User: The target is the cytoskeleton protein RodZ-like C-terminal domain-containing protein from Pseudoroseomonas.

Target sequence: MAPGTITPAPAAPAPPPLAPSGAAESPAGNGQAIVLRASQDSWVQVRDSRSGRVVFSRVLRPGETYDVPQAPNLVLTTGKAEALAIEVGGVPSPAMAEQVGVRRDIPLDAARLRDAQPGQLPTR

Starting binder sequence: SNLNLSAEDREFYKEIARSYKAIVEQENPGISRRDLYLKLVRFLVKNFDLSEDAARSVARDVMAED

Predicted complex (target, then binder):
């Protein structure tokens, strides 16, 4: 699955079983891979903070994911933070704990998200 | 000016509403202007907790850009 791609619900084969797919070949491609996962409808925008260019903008539905491109200076804005998890290397970032409502311009920096204290969103 | 929104916030929500409008139009070819407007209002209230009056104001501005 390429970075920047929305993972639609595939009509095709049942998803691979829990174990062999993601764990064996390359956990999340690397420990720096960021994936947005929605548990409820949540509007999501990813933007390059230097240029202002919007890389991705849509409402993610429950169970949908978005693979964040591995690029510098990306920021996330969401309308419903409690409906969204930010996973780094397959592990939900503690920064999103207890966040609710609109959150703007969250830096999508893998190290800061991984190392964040619970409920402390990184800032630029 | 809108009591619920600063000018900066208003521009923020207009940008978001424009992006959502494009998605709705793509997913619903032939949608009426009224139904599109109503979807924008509902979207802003539901996803950003805007007051109904603020959402209507933003949506109206975005629709008028056509």
């Amino acid at each position: 699955m390429a970075p920047g791609t929305i993972t639609p619900a595939p009509a095709a084969p049942a998803p691979p079983p829990l174990a062999p797919s993601g764990a064996a070949e390359s956990p999340a491609g690397n420990g720096q891979a960021i994936v947005l996962r929605a548990s409820q409808d949540s509007w999501v925008q990813v933007r390059d903070s230097r240029s202002g260019r919007v890389v991705f903008s849509r409402v993610l539905r429950p169970g949908e994911t978005y693979d964040v491109p591995q690029a510098p200076n990306l920021v996330l804005t969401t309308g419903k933070a409690e409906a969204l998890a930010i996973e780094v290397g397959g592990v939900p970032s503690p920064a999103m704990a207890e966040q609710v409502g609109v959150r703007r311009d969250i830096p999508l920096d893998a190290a800061r998200l991984r190392d964040a204290q619970p409920g402390q969103l990184p800032t630029r | 000016s809108n009591l619920n929104l600063s000018a900066e916030d208003r521009e923020f929500y207009k940008e978001i509403a424009r992006s959502y409008k494009a998605i709705v139009e793509q997913e619903n070819p032939g949608i009426s202007r009224r139904d599109l407007y109503l979807k924008l209002v509902r979207f802003l209230v539901k996803n950003f907790d805007l007051s109904e009056d603020a959402a209507r104001s933003v949506a109206r501005d975005v629709m008028a850009e056509d």

Expert: All structures here are models, and every effect on binding is a computed estimate that no experiment has tested.

User: What does E27D do in the binder?

Expert: Predicted binding is weaker. E27, in the first helix, only grazes the target's R58. Aspartate keeps the charge on a shorter side chain, yet the candidate has no reliable binding pose. So marginal a contact does not explain that.

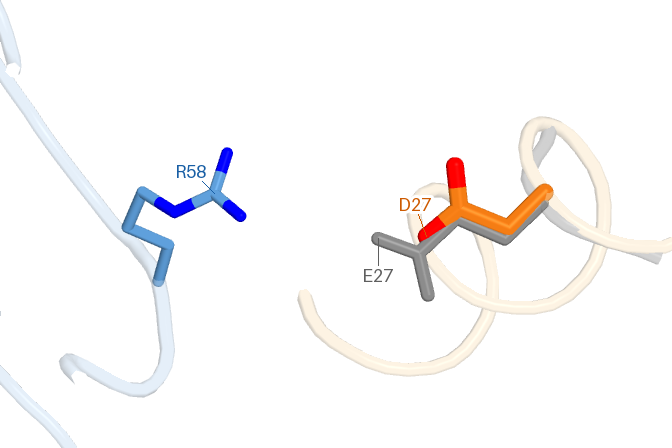
E27D is overlaid on the parent's pose near target R58, with the old side chain gray, the new one orange and target residues blue. The close-ups each come from a single predicted structure, whose polar contacts are dashed; only those that persist from model to model count as bonds in the text.

User: What about I16Y/I23W?

Expert: This candidate ranks worse. In the parent's first helix, I16 rests against the target's W43 and I23 against its R58. With aromatics at both positions, the model cannot place the binder with confidence. The larger rings may not fit, though either substitution could be responsible.

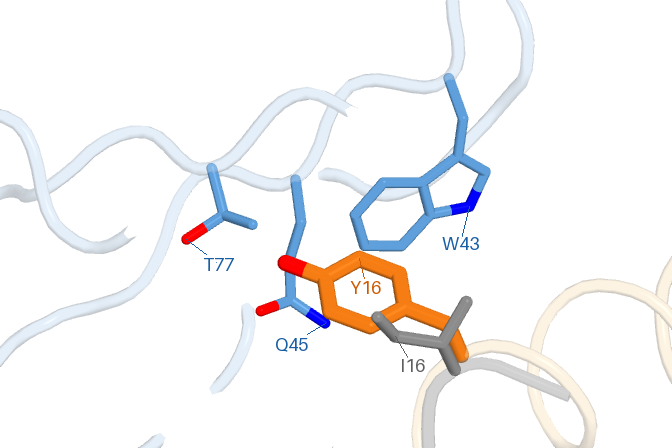
I16Y is overlaid on the parent's pose beside target W43, Q45 and T77.

User: And F12Q/I16M?

Expert: The predicted effect is negative. The binder's F12 lies against target T77 and R104, and glutamine replaces that flat hydrophobic ring with a polar group. Methionine is more flexible than the isoleucine it replaces beside target W43. No dependable pose emerges, and the two effects cannot be separated.

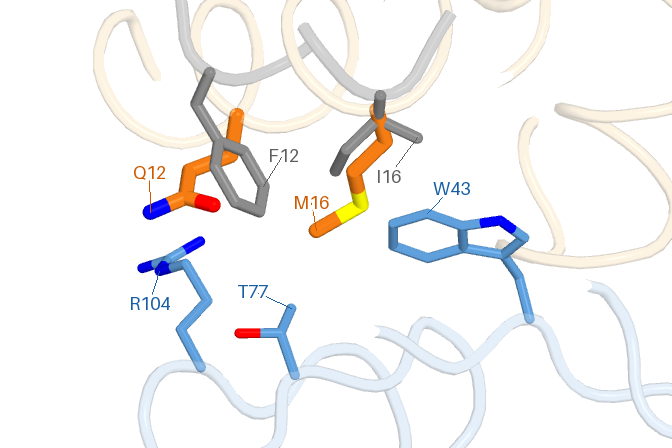
F12Q and I16M are shown with target W43, T77 and R104.

User: How does I16F/S19Q fare?

Expert: It underperforms in silico, so the starting design remains the parent. Phenylalanine adds bulk where I16 meets target W43, and glutamine lengthens S19, which just brushes target S57. Crowding is a possible cause, but the pose is too uncertain to show it.

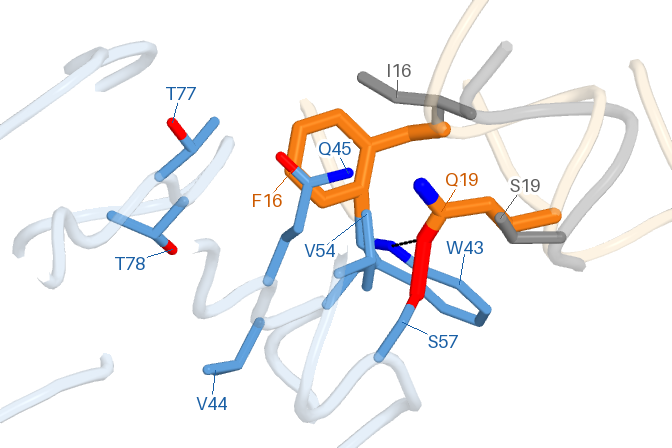
I16F and S19Q are shown among target W43, V44, Q45, V54, S57, T77 and T78.

User: What happens with I16Q?

Expert: Predicted binding is much stronger, and this becomes the parent. Where isoleucine only packed against target W43, glutamine hydrogen bonds to both W43 and Q45. In the binder's second helix, N47 also comes to rest on W43. An amide can both donate and accept hydrogen bonds, which suggests that this spot has polar partners isoleucine leaves unused.

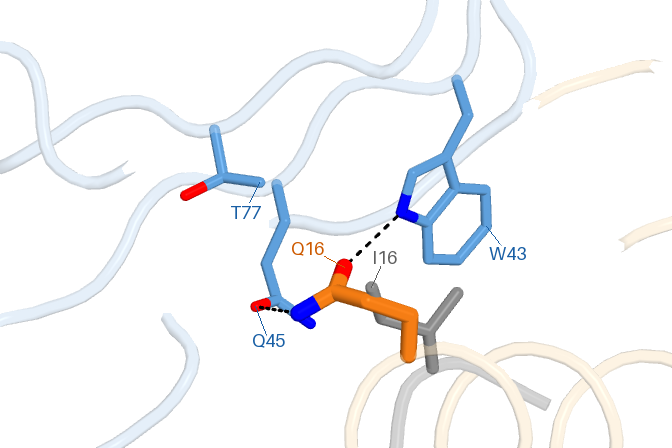
I16Q is shown with target W43, Q45 and T77.

User: What does E8K/D9F do to that parent?

Expert: It ranks far worse. Early in the first helix, the parent's D9 forms a salt bridge with target R104, whereas F9 hardly reaches it. Position 8 only skims R104 as either residue, but lysine brings a like charge near the arginine. The lost salt bridge is a plausible cause, and the charge reversal may add to it.

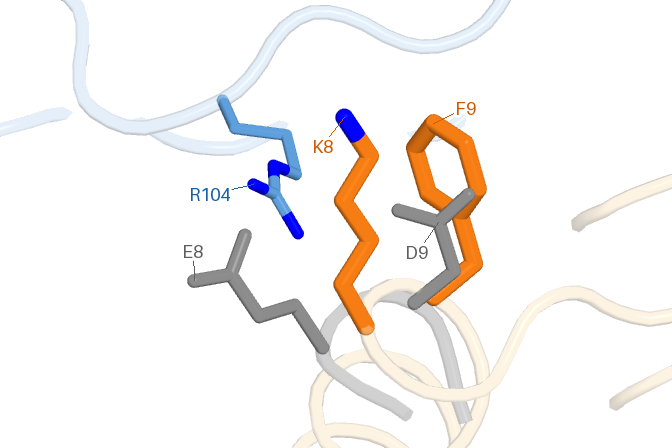
E8K and D9F are shown near target R104.

User: And F48V?

Expert: This candidate is predicted to bind much more weakly. F48, in the binder's second helix, packs against target W43, G79 and V102. Valine is also hydrophobic but probably too short to span that patch, where glycine's lack of a side chain leaves room for a ring. The model finds no convincing pose.

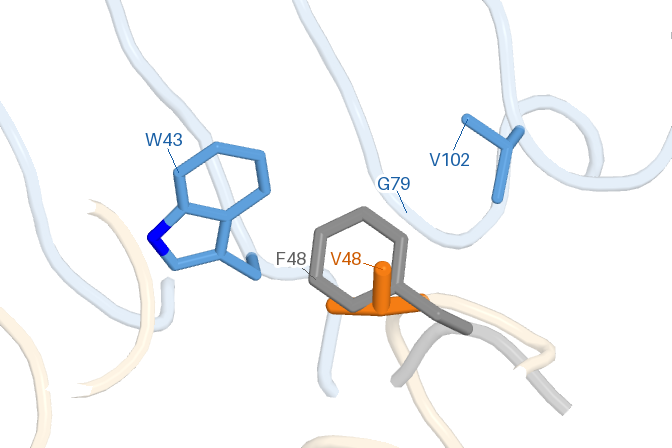
F48V is shown with target W43, G79 and V102.

User: What about S19L/D49G?

Expert: It outperforms the parent in silico and replaces it. The parent's S19 touches target W43 and hydrogen bonds to Q45. Leucine gives up that bond but spreads across the target's W43, Q45, V54 and S57. The binder's Q16 also loses its bond to Q45. Position 49, in a loop, has no consistent target contact before or after. Broader packing on the target's strands may outweigh the lost bonds, although a contribution from glycine cannot be excluded.

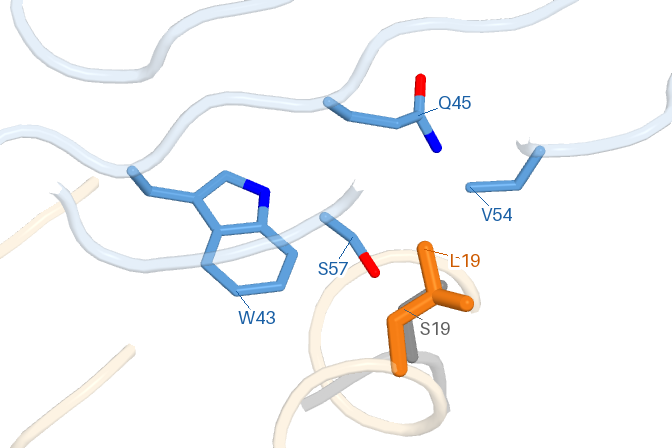
S19L is shown with target W43, Q45, V54 and S57.

User: How does Y13W/K46H compare?

Expert: The predicted effect is strongly negative. In the first helix, tryptophan packs against target V102, which Y13 scarcely touched. In the second, K46 loses its salt bridge to target D41, and the shorter, mostly neutral histidine only brushes D41 and K80. The missing charge pair may cost more than the packing adds, but the larger ring could itself be unfavorable.

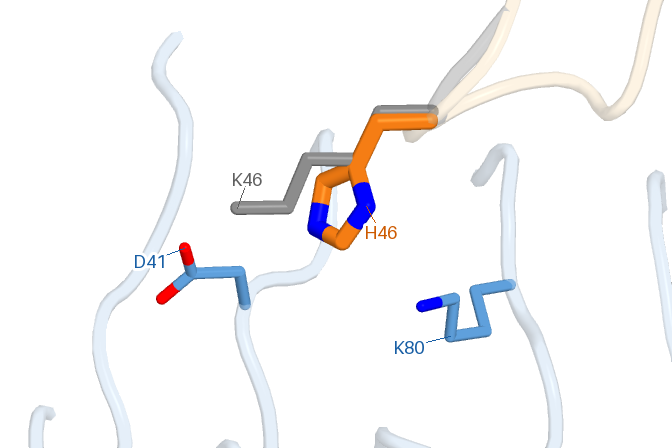
K46H is shown with target D41 and K80.

User: And F12I/Y13F?

Expert: Predicted binding is far weaker, with no trustworthy pose. The parent's F12 covers target T77, V102 and R104, while Y13 sits at the edge of V102. Isoleucine keeps position 12 hydrophobic but lacks a flat face to lay against an arginine. That seems likelier to matter than the lost hydroxyl at 13, though neither is isolated.

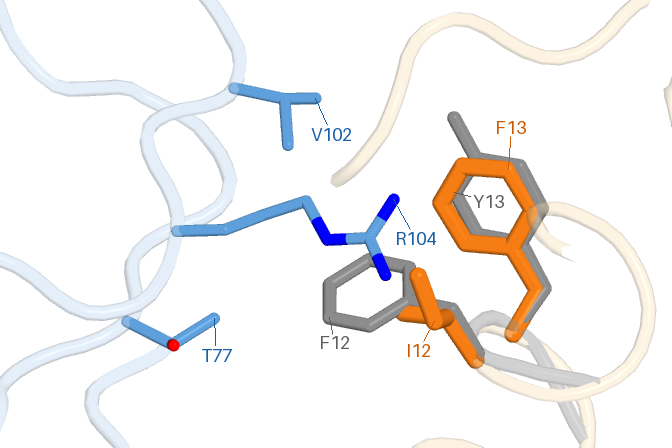
F12I and Y13F are overlaid on the parent's pose beside target T77, V102 and R104.

User: What does F12S/E27A give?

Expert: It ranks much worse. Serine is too small to cover target T77, V102 and R104 as F12 does, and the binder's placement becomes uncertain. E27 makes no lasting target contact in this parent, which points toward the lost ring. Still, E27D also ranks worse, so position 27 may contribute.

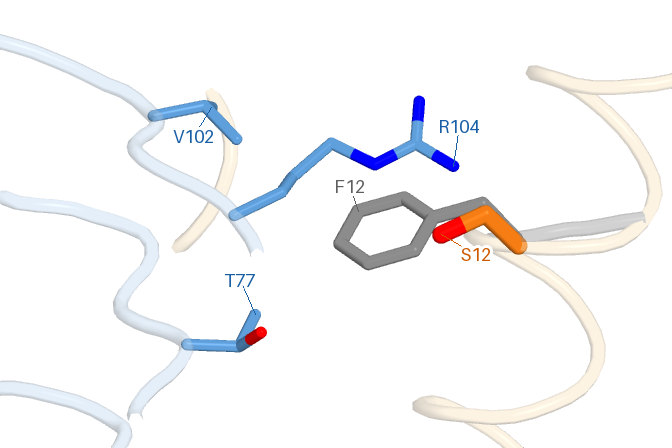
F12S is overlaid on the parent's pose beside target T77, V102 and R104.

User: What about L19I/F43D?

Expert: The candidate underperforms by a wide margin in silico. Isoleucine branches closer to the backbone than L19 and may sit differently on target W43, Q45, V54 and S57. The binder's F43, in the second helix, lies on the target's W43 and V59, so aspartate would put a charge against hydrophobic surface. Either could account for the lack of a credible pose.

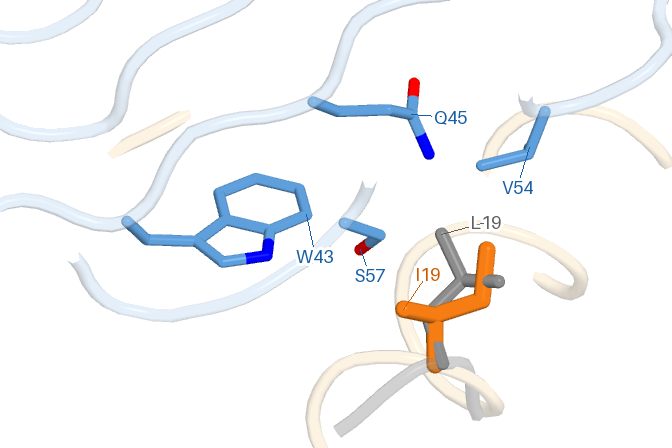
L19I is shown with target W43, Q45, V54 and S57.

User: And Q16R?

Expert: It is predicted to bind far more weakly. The parent's Q16 hydrogen bonds to target W43, and with arginine the model settles on no clear pose. Arginine is longer and charged, and its side chain cannot accept a hydrogen bond. Polarity alone therefore seems insufficient here.

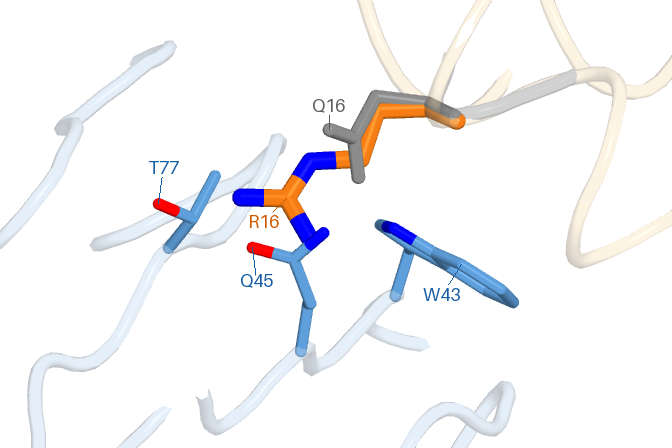
Q16R is overlaid on the parent's pose beside target W43, Q45 and T77.

User: What is the effect of V41A/N47M?

Expert: The predicted effect is positive, and both second-helix substitutions carry forward. The parent's N47 packs on target W43 and hydrogen bonds to its backbone. Methionine trades that bond for wider contact with the target's D41, S42, W43 and V59, perhaps because its flexible, nonpolar chain can follow the surface. The binder's position 41 has no stable target contact as either residue, but an indirect effect remains possible.

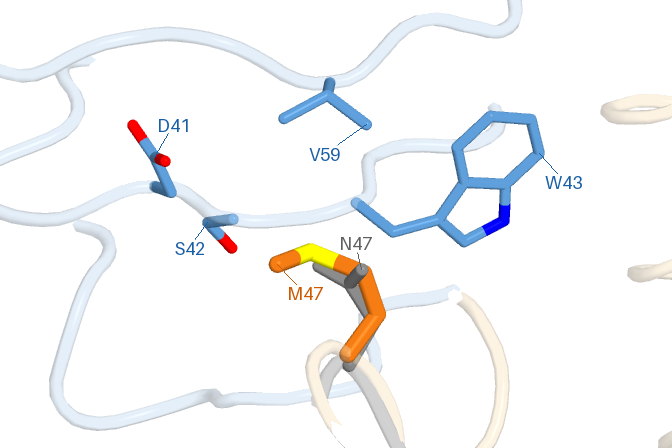
N47M is shown with target D41, S42, W43 and V59.

User: How does I23G/K46R do?

Expert: It ranks far worse, and its pose is unreliable. I23 now packs on target W43, and glycine both removes that side chain and tends to destabilize helices. K46 only grazes target K80 in this parent, and arginine preserves its charge. The glycine is the likelier cause, though the pair does not prove it.

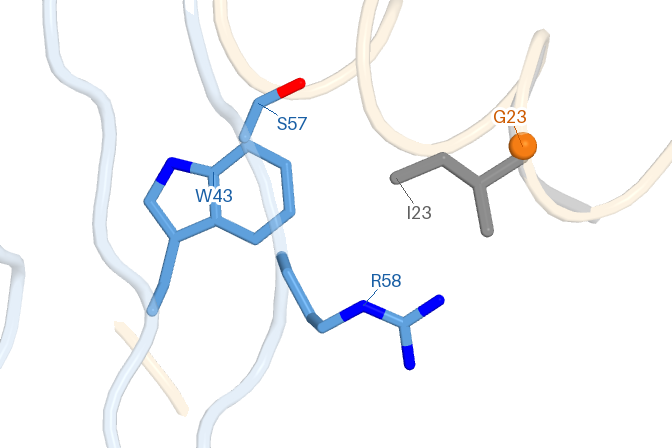
I23G is overlaid on the parent's pose beside target W43, S57 and R58.

User: And Y20V/M47S?

Expert: Predicted binding is much weaker. The binder's Y20, in the first helix, leans on target W43, while M47 covers target D41, S42, W43 and V59. Both replacements are smaller and probably strip packing from around the tryptophan. With no well-defined pose, their shares are unknown.

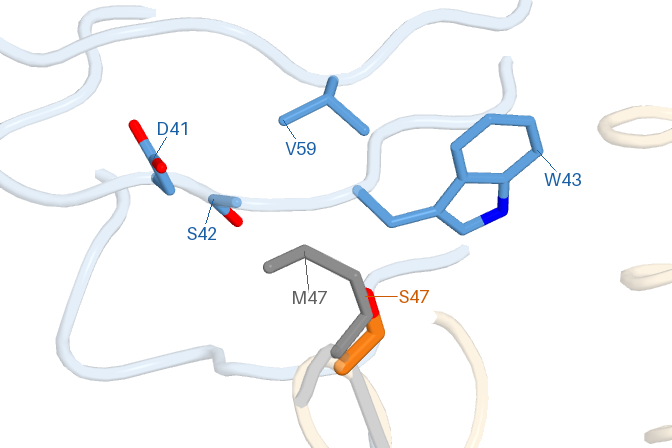
M47S is overlaid on the parent's pose beside target D41, S42, W43 and V59.

User: Which design is best overall?

Expert: The one carrying I16Q/S19L/V41A/N47M/D49G. It ranks far better than the start, and its interface is modeled with confidence.

Final binder sequence: SNLNLSAEDREFYKEQARLYKAIVEQENPGISRRDLYLKLARFLVKMFGLSEDAARSVARDVMAED

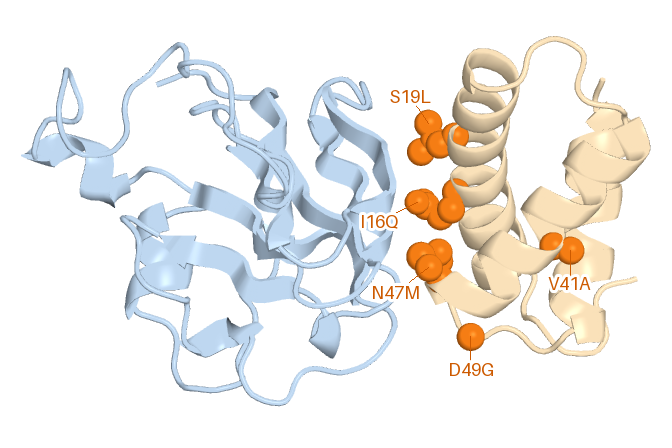
The final complex is shown with the target pale blue, the binder pale orange and side chains that differ from the start as orange spheres.

User: What does this target want from a binder?

Expert: The predictions favor surrounding the target's W43 with hydrophobic side chains from both helices: the binder's L19, Y20, I23, F43, M47 and F48. Leucine at 19 extends that packing toward target V54 and S57, methionine at 47 toward V59, and phenylalanine at 48 toward G79 and V102. Within this cluster, they favor glutamine at binder position 16, hydrogen bonded to W43. Beside it, they favor the binder's F12 on target T77, V102 and R104, and an acidic D9 paired with R104.

The clearest things to avoid are F48V and Q16R, each a large predicted loss by itself. Evidence from paired substitutions is less certain, but argues against removing the ring at binder position 12, shrinking 20, 23 or 47, putting a charge at 43, or giving up the charges at 9 and 46.